# Editing a nanobody against NrdH-redoxin

The target is NrdH-redoxin from Kocuria.

Target sequence: MSTLPAGPAVTLLTRPGCHLCEAARAAVARVTGDLGLGWTELDVDQDPELARRHAEEIPVVLVDGVPRDFWQIDERRLTRLLRERLAG

Starting nanobody: DVQLVESGGGLVQPGGSLRLSCAASGFISSIYGMGWFRQAPGKEREFIGAIRVADGSTFYAVSEKGRFTISRDNSKNTLYLQMNSLRPEDTAVYYCAANVIRGGDGSLELYWGQGTLVTVSS

Folding the sequences together gives this model.
């Protein structure tokens, strides 16, 4: 592997009016910012398949499409998981 | 596998209190967090609050501010919901849920109990 990808894809799934989502945005922003990574937010209400799969667990953070945390985001665990992918 | 069994539901008068329990069994070392939801007849399941197992931190839906308290007895792997100042609109089936670490890659999956009915009526 002579080149690395741009970094793991970090996605936060949210819903309008979701009380827990503001804290989750802040946590994801802090972790990714400390690591020099970007992230995206997706509104599950704009994607019926995401809503069907995830509506009861919002907010959820996905790393490369895999759910890694729900509701209250554990910043230390997320940092560890992302560092492992950057090293790998 | 994780199994969750709720108990403690029943009939209570308005203004009363009730404590619900959720006993976890099976691969309980894989439980990352636990929470409470409820579903009133004809309505969608509503989040109440949750606790993170590792540090015991709790968080709640805004609508339940001040009346409900979540706690967990780690030695018994049991989650509690203390409900105070109950109202008829609190009538619902109350569900326990657990997010569980699955597989070697650390992914999480959500498990549900069967629910316990709480009826608030005079």

All structures and binding effects described here are computed predictions, not measurements.

## Trial 1: L108Y

The nanobody's L108 (numbered sequentially along the chain) lies in CDR3. It forms a backbone-to-backbone hydrogen bond with target P67 and rests against R68, D69 and F70. With tyrosine here, computed binding goes down, and the starting design remains the current lead. No reliable pose emerges, so crowding by the larger ring is only a possibility.

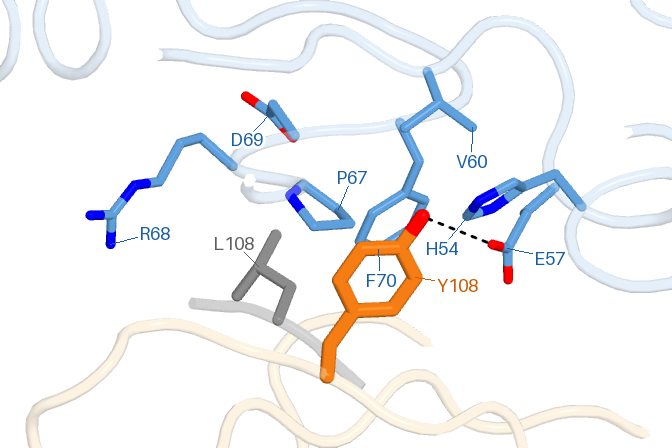
L108Y with target P67, R68, D69 and F70, showing the old side chain in gray, the new in orange and target residues in blue. Each close-up shows one of several predicted models, with close polar atoms joined by dashes; some don't hold up in repeat predictions, and the text doesn't count them.

## Trial 2: N99L

Leucine replaces CDR3's N99, which lies against target F70 and W71. Computed binding goes up sharply, making this the current lead. L99 touches the same two rings, which probably suit a hydrocarbon better than a polar amide. Elsewhere, target D74 trades a hydrogen bond with binder Y32 for a salt bridge with binder R52.

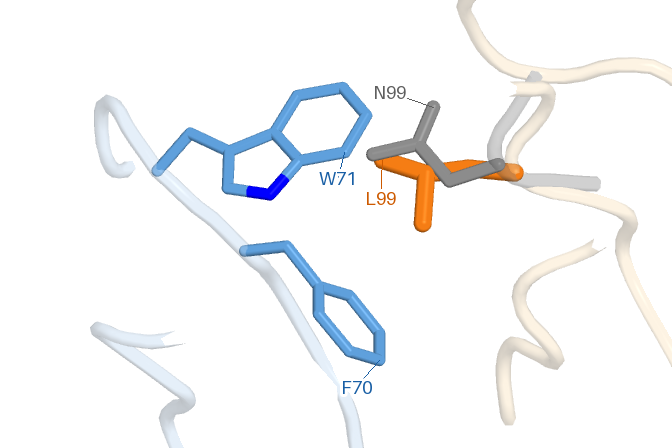
N99L beside target F70 and W71.

## Trial 3: R52V, F59H, D105Q and S107Y

In CDR2, R52 bonds to the backbone of target Q72 and pairs with D74, while F59 touches target W71 and Q72. In CDR3, D105 pairs with target R68, and S107 grazes target V66 to R68. Editing all four sends computed binding far down. The pose is uncertain; removing two salt bridges may contribute, but no edit can be singled out.

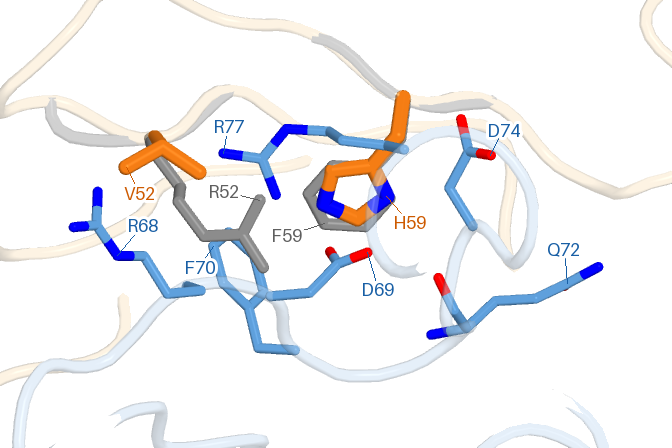
F59H and R52V near target Q72 and D74, with the old binder overlaid on the new pose.

## Trial 4: L108D

Aspartate replaces the leucine that bonds to target P67 and touches R68 and F70. Computed binding goes down steeply. In a shifted pose, D108 hydrogen-bonds to target H54 and sits near the like-charged E57. Lost nonpolar packing and charge repulsion are both plausible costs.

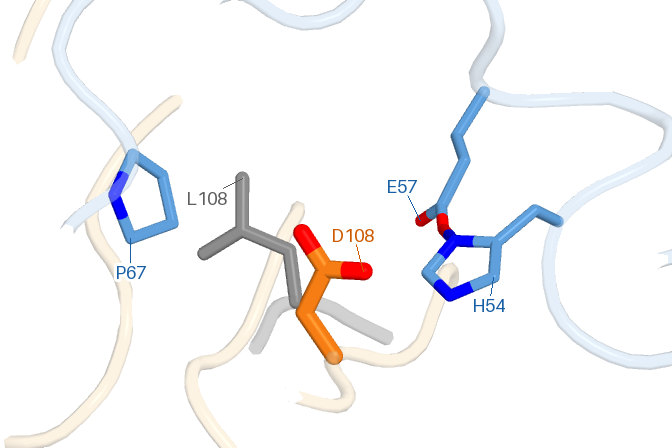
L108D with target H54, E57 and P67, the old binder overlaid on the new pose.

## Trial 5: F59S

This edit exchanges the CDR2 ring that touches target W71 and Q72 for a small hydroxyl group. Computed binding goes down. S59 bonds to the backbone of Q72 but does not reach W71, and the pose shifts, taking binder Y32 away from target D69 and R77. The ring may help hold the nanobody in position.

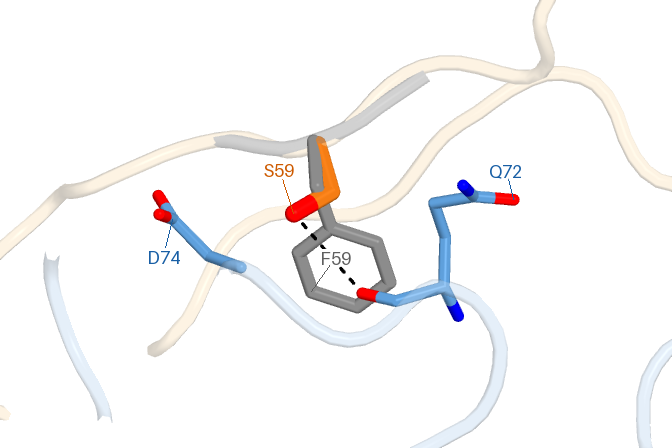
F59S with target Q72 and D74, the old binder overlaid on the new pose.

## Trial 6: R52H and G106E

Before these edits, R52 engages target Q72 and D74, and CDR3's G106 offers only a backbone hydrogen bond to target R77. With histidine and glutamate in their places, computed binding goes up, and both join L99 in the current lead.

H52 keeps the bond to Q72's backbone but gives up D74. E106 forms salt bridges with target R77 and R80, touches L81 and adds a backbone bond to R68, although binder D105 loses its salt bridge there. An acid beside two arginines is the likelier source of the gain, but neither edit is tested alone.

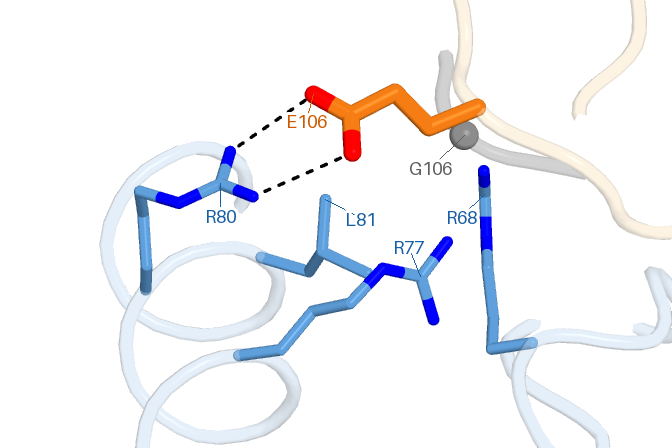
G106E with target R68, R77, R80 and L81.

## Trial 7: L108F

Phenylalanine takes the place of L108 against target P67, R68 and F70. Computed binding goes down by a wide margin. The nanobody adopts a different pose, with F108 on target L13 and V60, suggesting that hydrophobicity alone does not satisfy the original site.

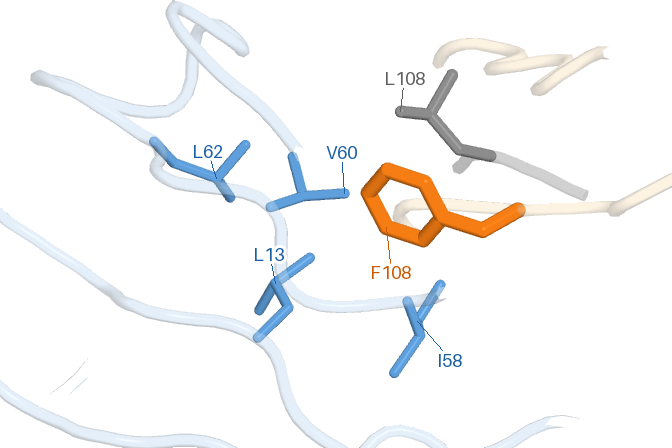
L108F with target L13 and V60, the old binder overlaid on the new pose.

## Trial 8: H52P

H52, hydrogen-bonded to the backbone of target Q72, becomes proline. Computed binding goes far down. P52 makes no lasting contact, binder F59 leaves target W71, and binder Y32 moves from target D69 to D74. Proline cannot donate the hydrogen bond and may also distort CDR2.

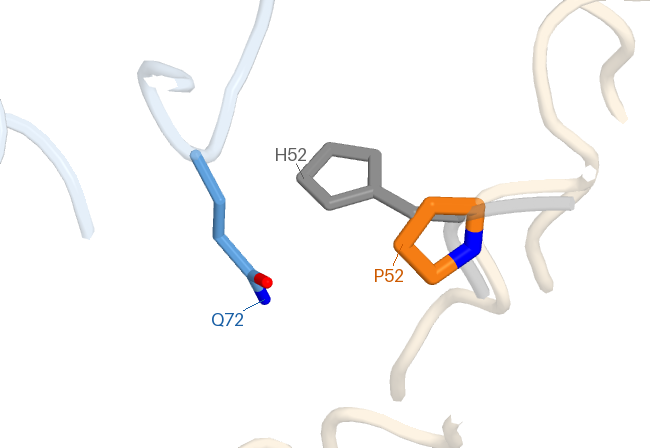
H52P beside target Q72.

## Trial 9: S107R

Arginine replaces S107, which only brushes target V66, P67 and R68. Computed binding is essentially unchanged, so the current lead keeps serine. R107 grazes the same residues, and its charge apparently finds no useful partner.

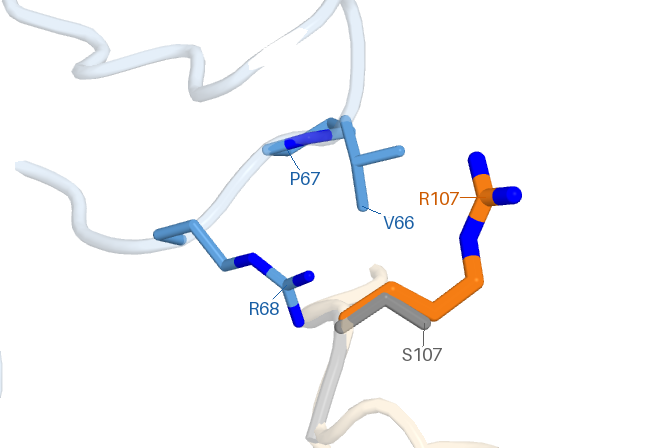
S107R with target V66, P67 and R68.

## Trial 10: H52D, F59M, L99I and D105L

These edits alter H52's bond to target Q72, the packing of F59 and L99 around target W71, and D105, whose backbone bonds to target R68. Together they drive computed binding sharply down. The complex has no dependable pose, so contacts cannot show which edit matters.

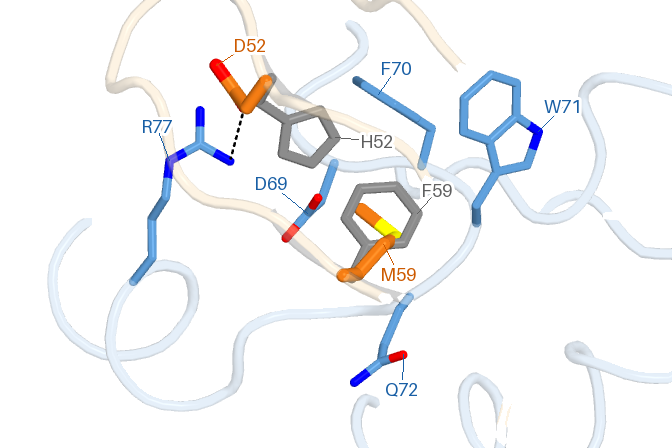
F59M and H52D near target W71 and Q72, with the old binder overlaid on the new pose.

## Trial 11: Y32N and S107D

CDR1's Y32 hydrogen-bonds to target D69 and lies against it and R77, while S107 skims target V66 to R68. With asparagine and aspartate, respectively, computed binding goes down heavily. The nanobody cannot be placed with confidence. Losing the tyrosine's reach is one possible cost, and the added charge is another.

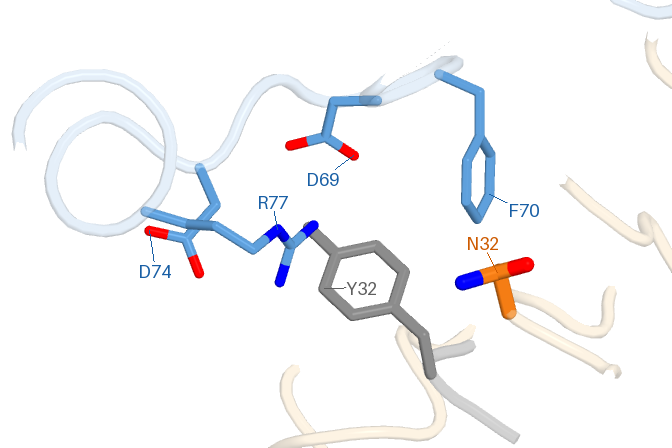
Y32N with target D69, F70, D74 and R77.

## Trial 12: I28T, G33S, D55S and S107W

I28 and G33 in CDR1 and D55 in CDR2 have no stable target contact, and S107 has only glancing ones. Computed binding goes up, and all four edits enter the current lead.

W107 rests on target V66 and S33 brushes target W71, while T28 and S55 remain unengaged. At target R68, binder D105 regains its salt bridge and binder E106 loses its backbone bond. Covering a nonpolar valine with tryptophan could explain the gain, though that edit is not isolated.

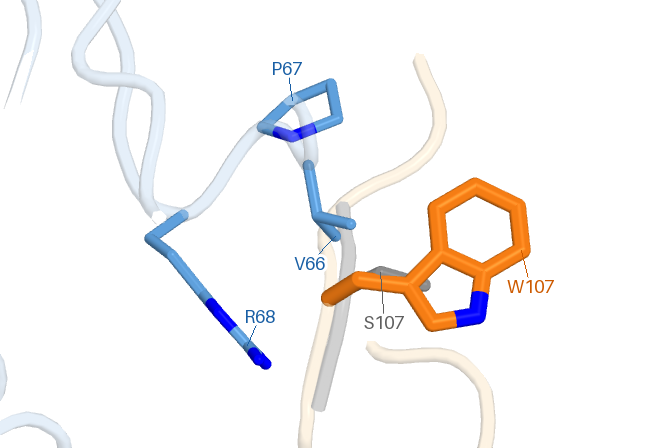
S107W with target V66, P67 and R68.

## Trial 13: L108W

L108, now bonded to target P67 and nestled among R68, D69, F70 and R77, becomes tryptophan. Computed binding goes down sharply. W108 retains most of these neighbors, but binder E106 loses its salt bridges to target R77 and R80. The bulky ring seems to fit only at the expense of the surrounding loop.

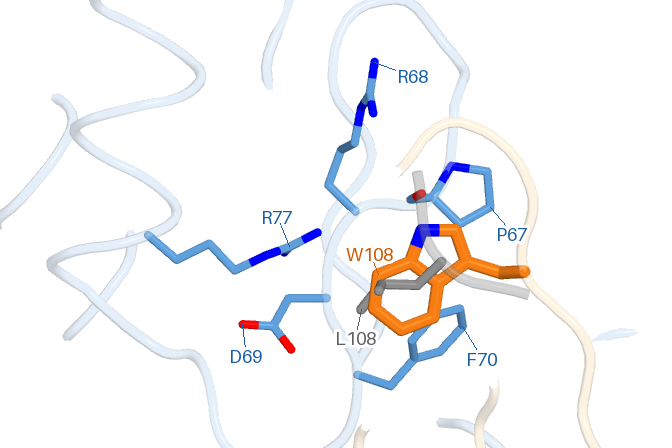
L108W with target P67, R68, F70 and R77.

## Trial 14: S33M, S57N, E106D and L108I

S33 and CDR2's S57 lightly touch target W71 and Q72, respectively. E106 pairs with target R77 and R80, and L108 lies along target P67 to F70. The four edits take computed binding down.

I108 preserves leucine's contacts, M33 meets target W71, and N57 has no steady partner. D106 loses both salt bridges and the contact with target L81. Aspartate, one carbon shorter than glutamate, may lack the reach, though the other edits could contribute.

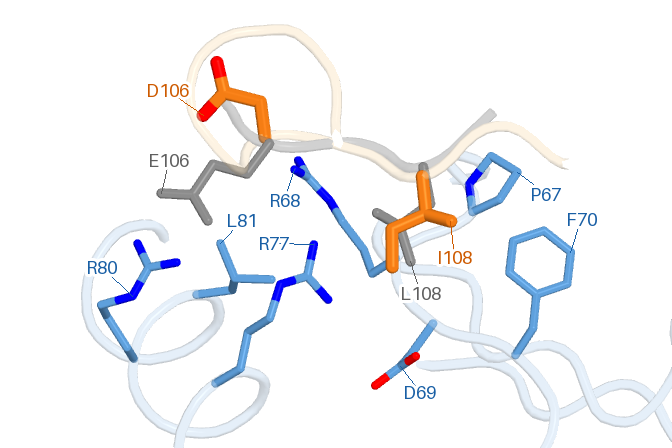
L108I and E106D with target P67, F70, R77, R80 and L81.

## Trial 15: S33M, F59R, L99I and D105I

Binder F59 and L99 press against target W71, which binder S33 grazes, and D105 pairs with target R68. When all four change, computed binding goes down.

The pose shifts: M33 and I99 touch target F70 and W71, R59 forms salt bridges with target D69 and D74, and I105 reaches target L13, H54, L62 and P67. Binder Y32 leaves target D69 and R77. The new contacts apparently fail to make up for those displaced.

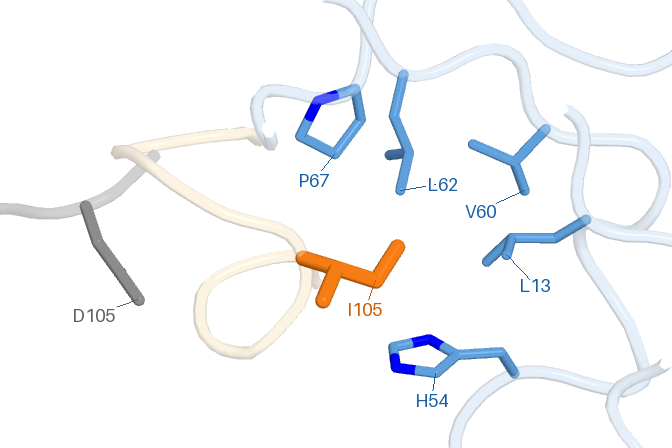
D105I with target L13, H54, L62 and P67, the old binder overlaid on the new pose.

## Trial 16: L99N

This edit restores the starting asparagine where leucine touches target F70 and W71. Computed binding goes far down. N99 keeps F70 but loses W71. Mirroring trial 2, the result supports a preference for a nonpolar side chain here.

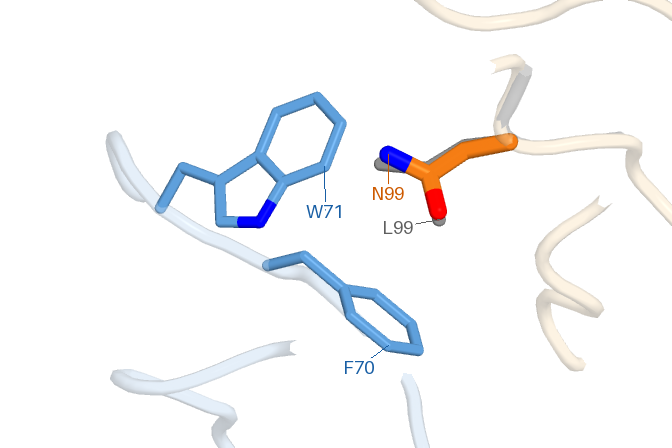
L99N beside target F70 and W71.

## The resulting design

The best design comes from trial 12 and carries I28T, G33S, R52H, D55S, N99L, G106E and S107W. Its computed binding is far above that of the start, and its interface is predicted with confidence.

Final sequence: DVQLVESGGGLVQPGGSLRLSCAASGFTSSIYSMGWFRQAPGKEREFIGAIHVASGSTFYAVSEKGRFTISRDNSKNTLYLQMNSLRPEDTAVYYCAALVIRGGDEWLELYWGQGTLVTVSS

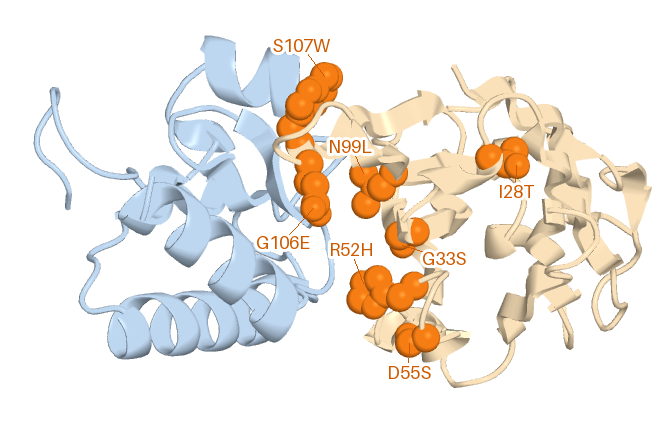
The final complex, with the target pale blue, the binder pale orange and side chains that differ from the start as orange spheres.

## What this target wants from a binder

The predictions favor nonpolar cover for target F70 and W71. Binder L99 has the clearest support, and binder F37, F47, A50, F59, A97 and L110 also surround W71. At position 108, leucine is preferred to every aromatic residue tried and to aspartate; isoleucine keeps its contacts but is untested alone.

Around this core, the favored design has Y32 against target D69, a hydrogen-bond donor at 52 for the backbone of target Q72, aspartate at 105 for target R68, glutamate at 106 for target R77 and R80, and tryptophan at 107 over target V66. These preferences rest mostly on combined edits and are less certain.

The predictions argue against asparagine at 99, a ring or an acid at 108, proline at 52 and serine at 59. Edits that move the nanobody also deserve caution, since computed binding goes down in every trial where the pose shifts, even when new contacts form.